# Side-chain replacements in a minibinder against an SCP domain-containing protein

The target was an SCP domain-containing protein from Alphaproteobacteria.

Target sequence: MTPPQDSRPSASVEVRLLDAHNAERRRVGAPPLVWSADLEVEARVWARELMATRRFAHDPRPHGHGENLWTGWGDRVWTPEEMVEDWTRQRTDYRPGVFPNVSRTGNWTAVGHYTQLIWSGTTHVGCAIEAREGQQLLACRYSPPGNVDGRRP

Starting binder: MRYRIEDTDRGAVIFLRLEPDGGARLTLVKPPRGRPPPAGADAWDFEDIERLLADGLDRLPPNIRIEPLP

Structure prediction before any mutation:
């Protein structure tokens, strides 16, 4: 039995997305990210564009910011933590090193969501989740961008 | 179960995780560094993803390649 409506507010989507990033960053010793409302607006604009045009694609003009994307289909509501976990699970293919030499399989694009998420030089993140019947889409933007050749994550 | 799925006509790649209950979660493989690809070259239409999910991964069009991931 659930109690009557909880009188304390639940953590916002923004807090949950930020906490999920910062949990992994803490595990690997990277400084925590700070939320950026400007990056959140950029992410929401792109997520809405993708939903309106019915496409799953990176923004061709991301204003020099990094970008991670996620989408899911089904009869359930995915949590922010589940969405971010699909990025952090890429750590199983991650090899510490100088970008782009950061993949055990030799293809950084397979781990690039993870390396952006833990990128020590990135200081700010902003994300948005858009939804329609049976589908959710998450976009996150990062500043400064990660995944820079010649740098370590 | 996770998969790498490539549309060889477009060069577009997704990572797919199928849930036991029929749901699916996807991430888009990051584009190569340098100039962004032409519009649409690196994209998946929702309809194409929905068709892949409805038809199942054992009945793929000739231009779709699939590789299981660990």
């Amino acid at each position: 039995m659930t109690p009557p409506q909880d009188s304390r507010p639940s953590a916002s989507v923004e807090v949950r997305l930020l906490d999920a990033h910062n949990a992994e960053r803490r595990r690997v010793g990277a400084p925590p990210l700070v939320w950026s409302a400007d990056l959140e607006v950029e992410a929401r604009v792109w997520a809405r564009e993708l939903m309106a045009t019915r496409r799953f694609a990176h923004d061709p003009r991301p204003h020099g910011h990094g970008e991670n994307l996620w989408t899911g289909w089904g009869d359930r509501v995915w949590t922010p933590e589940e969405m971010v976990e699909d990025w952090t699970r890429q750590r199983t293919d991650y090899r510490p090193g100088v970008f782009p030499n950061v993949s055990r399989t030799g293809n950084w694009t397979a781990v690039g969501h993870y390396t952006q998420l833990i990128w020590s030089g990135t200081t700010h993140v902003g994300c948005a989740i858009e939804a329609r019947e049976g589908q959710q889409l998450l976009a996150c933007r990062y500043s400064p961008p990660g995944n820079v050749d010649g740098r370590r994550p | 179960m996770r998969y790498r799925i490539e549309d060889t006509d477009r060069g577009a790649v997704i990572f797919l995780r199928l849930e036991p209950d029929g749901g699916a979660r996807l991430t888009l493989v990051k584009p190569p560094r340098g100039r962004p690809p032409p519009a649409g070259a690196d994209a998946w239409d929702f309809e194409d993803i929905e068709r892949l999910l409805a038809d199942g991964l054992d009945r793929l069009p000739p231009n779709i390649r699939i590789e299981p991931l660990p």

All structures and binding outcomes here were predicted by computer, and none was measured.

## R17->A + T27->D

Binder R17 formed salt bridges with target E85 and D86, while T27 rested against target W70, W87 and H113. The mutant was a far poorer predicted binder, so the starting design remained the parent sequence. A17 made no lasting contact, and D27 sat near target D86. Removing a positive charge and adding a negative one beside this acidic patch probably both hurt.

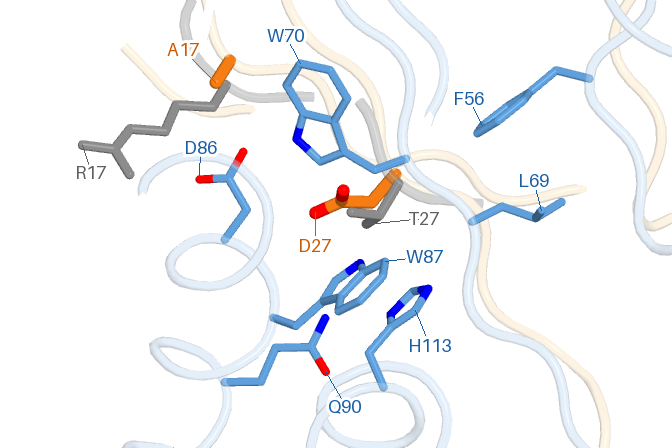
R17->A + T27->D near target W70, D86 and H113, with old side chains gray, new ones orange and target residues blue. Here and below, any dashes link polar atoms that lie close in one sampled model; only those that persist from model to model count as bonds in the text.

## E19->H + F46->Q

Binder E19 lay against target W78, and F46 nestled among target M51, R54, R55, F56, W73 and Q135. The pair was predicted to be severely damaging and was dropped. H19 kept W78 and hydrogen-bonded to target R76, while Q46 hydrogen-bonded to target R132 and Q135. These polar contacts apparently could not replace the ring's broad packing.

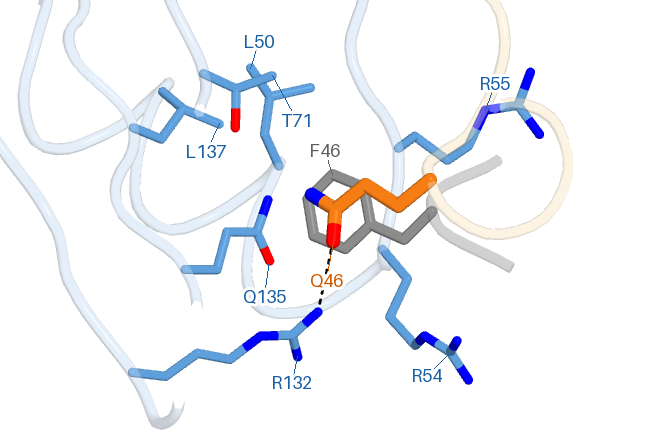
F46->Q beside target R54, R132 and Q135.

## R2->K + F46->H

Binder R2 leaned on target R89 despite their like charges, and F46 filled the pocket by target F56 and W73. This mutant came out far behind in the prediction and was discarded. It could not be placed reliably on the target, so no contacts explained the loss, though histidine may have been too polar for the pocket.

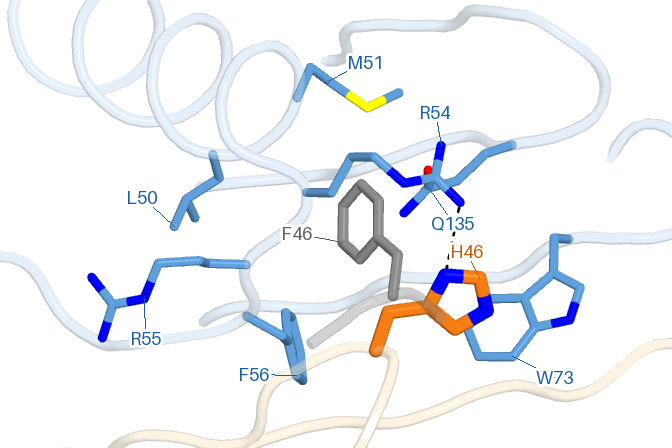
F46->H among target M51, F56 and W73.

## A43->Q + E47->K

Binder A43 only grazed target R55, F56 and A57, and E47 grazed target R54. The replacements were predicted to weaken binding and were not kept. Q43 hydrogen-bonded to R55, but K47 held no contact, and binder E50 lost its salt bridge to target R132. A charge reversal near these arginines may have been unfavorable.

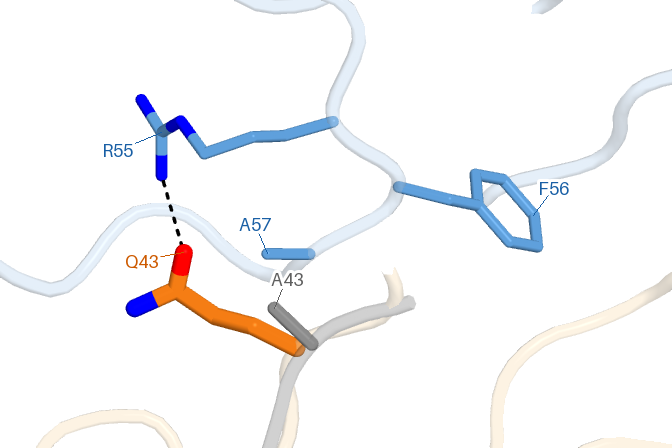
A43->Q beside target R55, F56 and A57.

## R2->M + P31->V + R33->K

Binder R2, P31 and R33 touched target R89, H58 and D149, respectively. By the model, the mutant was less likely to bind, and the parent sequence stood. M2, V31 and K33 merely brushed target R89, W108 and N147, suggesting a looser fit that could not be pinned on one replacement.

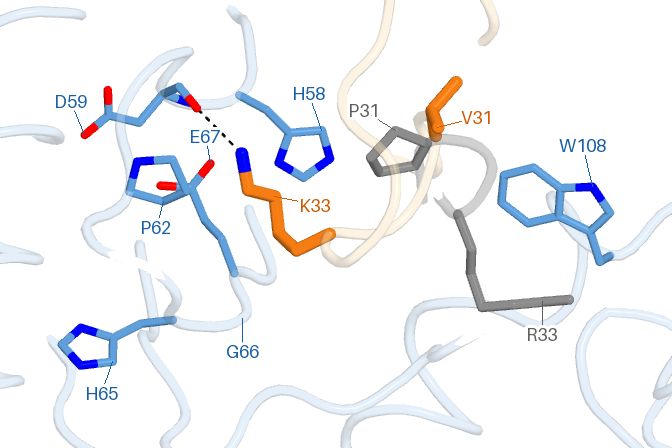
P31->V + R33->K near target H58 and W108, with the old binder overlaid on the new pose.

## E19->Q + P31->A + I49->T

Binder E19 contacted target W78, P31 met target H58, and I49 lay across target F56 and W73. The combination came out behind in the prediction and was set aside. Q19 retained W78, but A31 lost its packing with H58 and T49 kept only W73. Reduced nonpolar contact was a plausible cause.

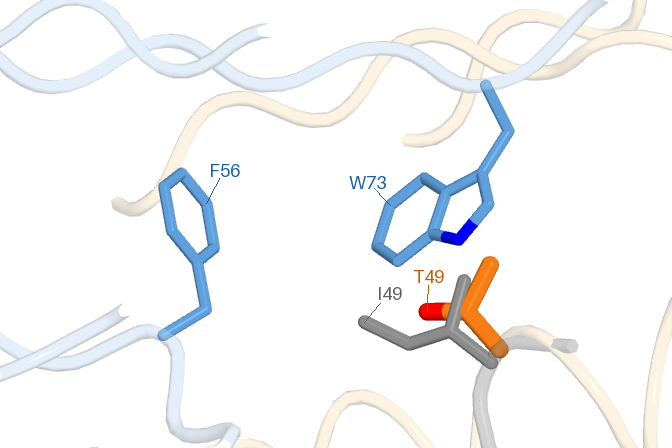
I49->T beside target F56 and W73.

## R17->Y + P31->S

Binder R17 paired with target E85 and D86, and P31 rested on target H58. The result was a poorer predicted binder, which was dropped. Y17 lay against target D86 and R89 and hydrogen-bonded to the D86 backbone, while S31 skimmed target W108. A neutral ring probably could not substitute for the salt bridges.

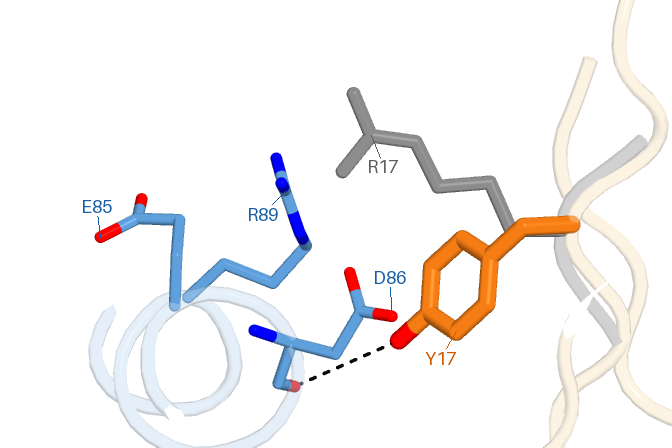
R17->Y near target E85, D86 and R89.

## G34->D + D45->E

Binder G34 had no persistent contact, and D45 lightly touched target R54 and R55. These replacements were predicted to be advantageous, and the mutant became the parent sequence. D34 remained free, while E45 brushed target T53 as well as both arginines. Such faint contacts did not explain the gain.

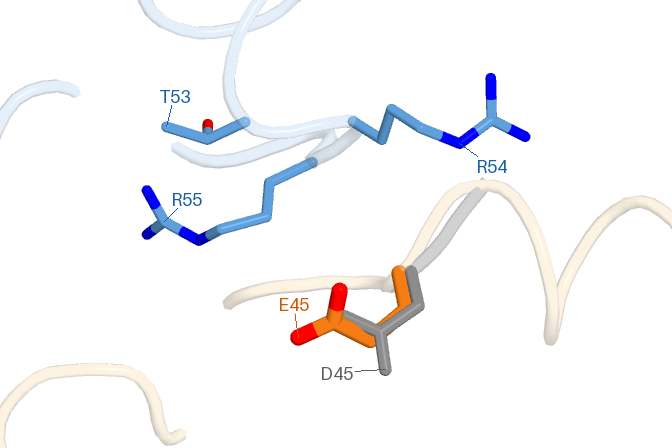
D45->E near target T53, R54 and R55.

## T27->Q + E45->D

Binder T27 now rested on target H113, and E45 skimmed target T53, R54 and R55. Predicted binding weakened, so neither replacement was kept. Q27 reached target W70 as well as H113, D45 lost touch with T53, and binder R17 lost its bridge to target E85. Threonine's compact, branched shape may have suited this strand better, although the reversion at 45 could also have mattered.

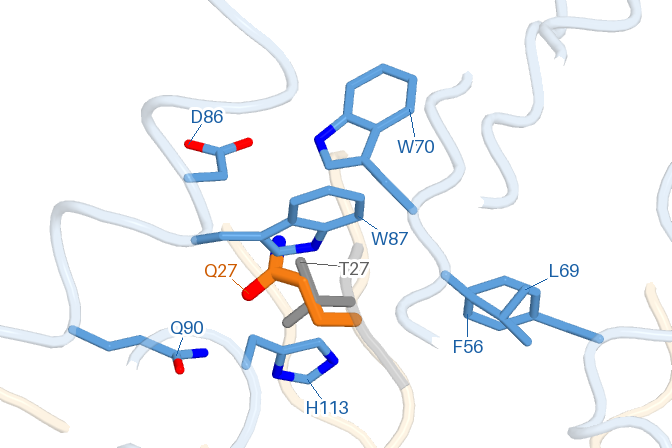
T27->Q near target W70, W87 and H113.

## R17->H + V29->F

Binder R17 bridged to target E85 and D86, while V29 touched target T109. The model rated this mutant less likely to bind, and it was discarded. F29 kept T109 and gained a backbone hydrogen bond to target H58, but H17 formed no salt bridges. Mostly uncharged histidine probably served the acidic patch poorly, like alanine and tyrosine.

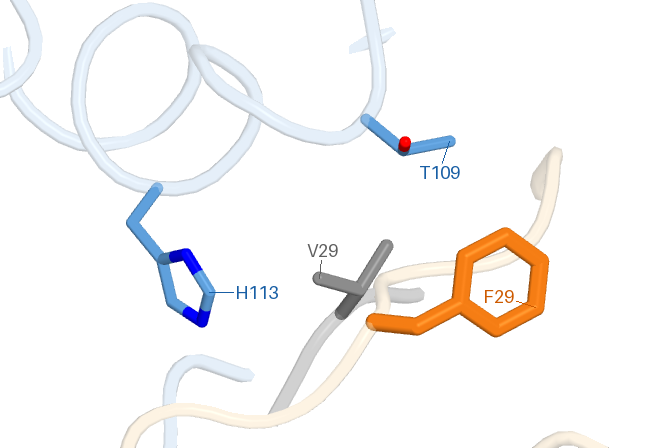
V29->F beside target T109 and H113.

## F15->I + F46->L

Binder F15 covered target A110, and F46 occupied the pocket by target M51, F56 and W73. The pair was predicted to be damaging, leaving the parent sequence unchanged. I15 fell out of contact, and L46 retained only its packing and backbone hydrogen bond with target R54. Hydrophobicity alone seemed insufficient without the rings' reach.

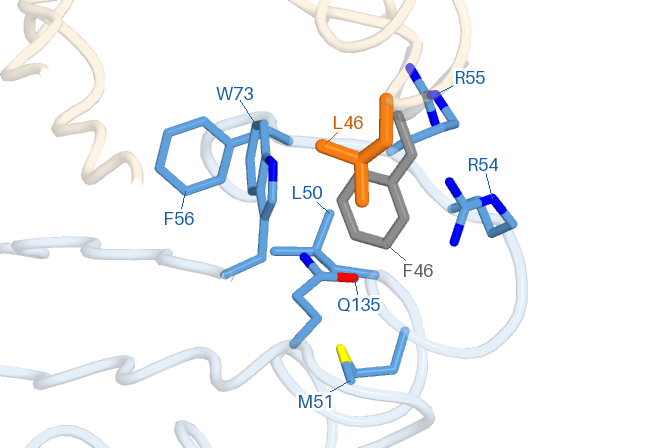
F46->L among target M51, R54, F56 and W73.

## F15->Y + F46->Q

Binder F15 sat against target A110, and F46 against target F56, W73 and their neighbors. This mutant fell far behind in the prediction and was dropped. Y15 kept A110 and added a hydrogen bond to target T109. Q46 bonded to target R54 and Q135 but lost the aromatic contacts, again the likelier problem.

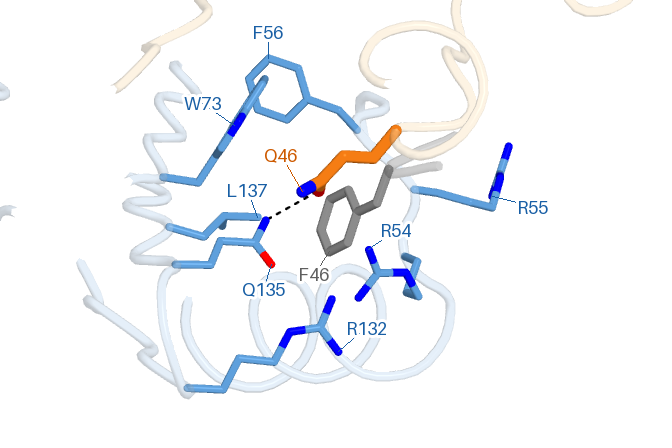
F46->Q near target R54, W73 and Q135.

## P31->I + F46->Q

Binder P31 adjoined target H58, and F46 lay in its pocket. The mutant was much less likely to bind, by the model, and was not retained. Its placement was too uncertain to read contacts from, but glutamine at 46 had now accompanied large predicted losses with different partner replacements.

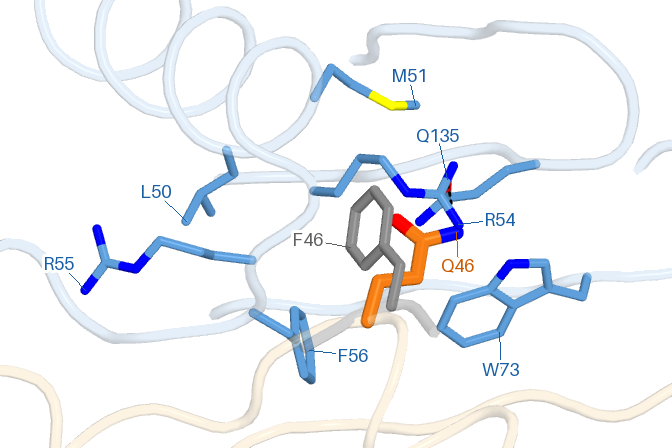
F46->Q among target M51, R54, F56 and W73.

## F15->Y + L26->V

Binder F15 touched target A110, while L26 lay against target T71 and W73 and shared a backbone hydrogen bond with T71. The mutant was a better predicted binder and became the parent sequence. Y15 kept A110, V26 kept the backbone bond while contacting target F56 and W73, and binder F46 reached target L137. Strand-favoring valine may have improved the fit, though neither replacement was tested alone.

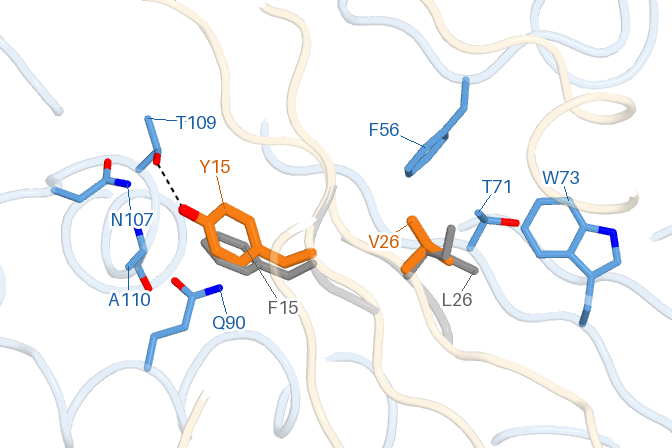
F15->Y + L26->V near target F56, T71, W73 and A110.

## R4->A + L28->V + R33->Y

Binder R4 and R33 only brushed target N107 and P145, respectively, whereas L28 fitted against target F56, A57 and H58. The set was predicted to weaken binding greatly and was discarded. A4 lost contact, V28 traded A57 for target L69, and Y33 settled against target G64, P145 and V148. These contacts offered no clear explanation.

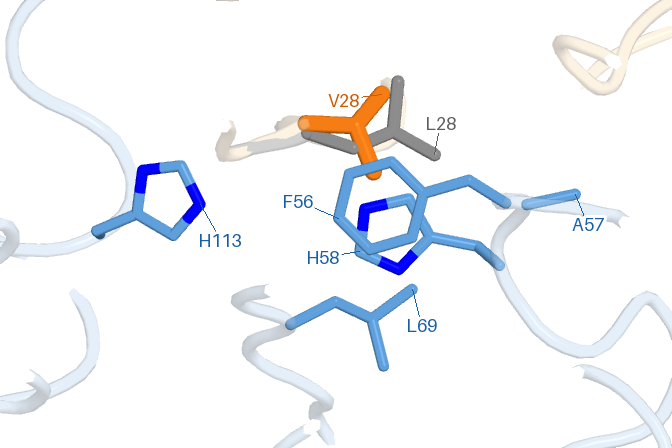
L28->V among target F56, A57, H58 and L69.

## G23->A + V29->P + P31->W

Binder G23 grazed target W73 and G74, V29 rested on target T109, and P31 skimmed target H58 and W108. The mutant came out ahead in the prediction, becoming the parent sequence. A23 met target R76 and W78, P29 made a backbone hydrogen bond to H58, and W31 took over T109. Binder K30 gained hydrogen bonds to target N68 and T109, suggesting a better-seated loop.

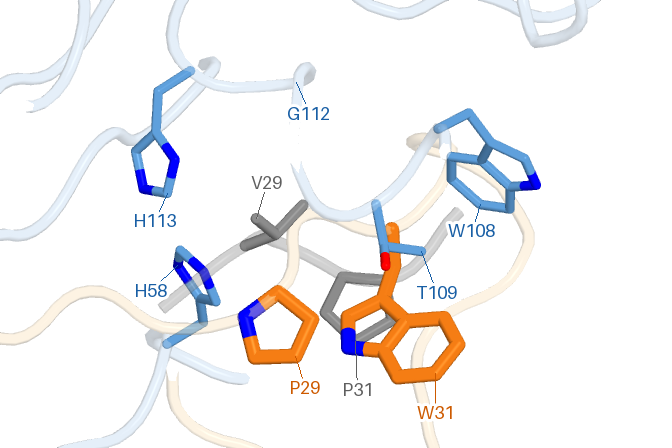
V29->P + P31->W near target H58, W108 and T109.

## R25->K + L28->D

Binder R25 lay along target W70 and W78 and formed a salt bridge with target D86, while L28 contacted target F56, A57 and H58. The replacements were predicted to be damaging and were dropped. K25 preserved those contacts but approached target R89, and D28 hydrogen-bonded to target H58, L69 and H113. Burying a charge beside F56 may have cost more than those bonds returned.

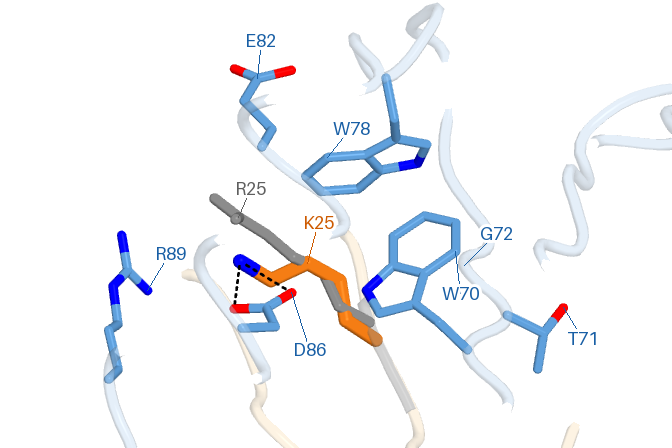
R25->K near target W70, W78, D86 and R89.

## The resulting design

The best design carried F15->Y + G23->A + L26->V + V29->P + P31->W + G34->D + D45->E. It was a far better predicted binder than the start, with a confidently modelled interface.

Final binder: MRYRIEDTDRGAVIYLRLEPDGAARVTLPKWPRDRPPPAGADAWEFEDIERLLADGLDRLPPNIRIEPLP

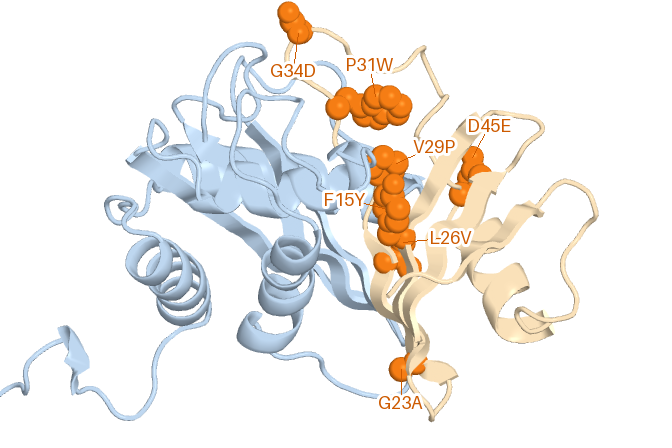
The final complex, with the target pale blue, the binder pale orange and changed side chains as orange spheres.

## What the predictions favored

The predictions favored a binder strand whose backbone, at 24 and 26, paired with target W73 and T71. They also favored phenylalanine at binder 46, in the pocket by target M51, F56 and W73, with binder E50 bridging target R54 and R132. Arginines at binder 17 and 25 matched the acidic patch of target E85 and D86.

The best design also had an aromatic ring at 15, alanine at 23, compact branched residues at 26 and 27, leucine at 28, and P29 and W31 in the loop facing target H58 and T109. Because replacements always came together, these individual preferences remained inferences.

The predictions argued against polar or smaller residues at binder 46, neutral ones at 17, and acidic ones at 27 or 28. Added hydrogen bonds did not rescue mutants that gave up the aromatic packing at 46 or the salt bridges at 17.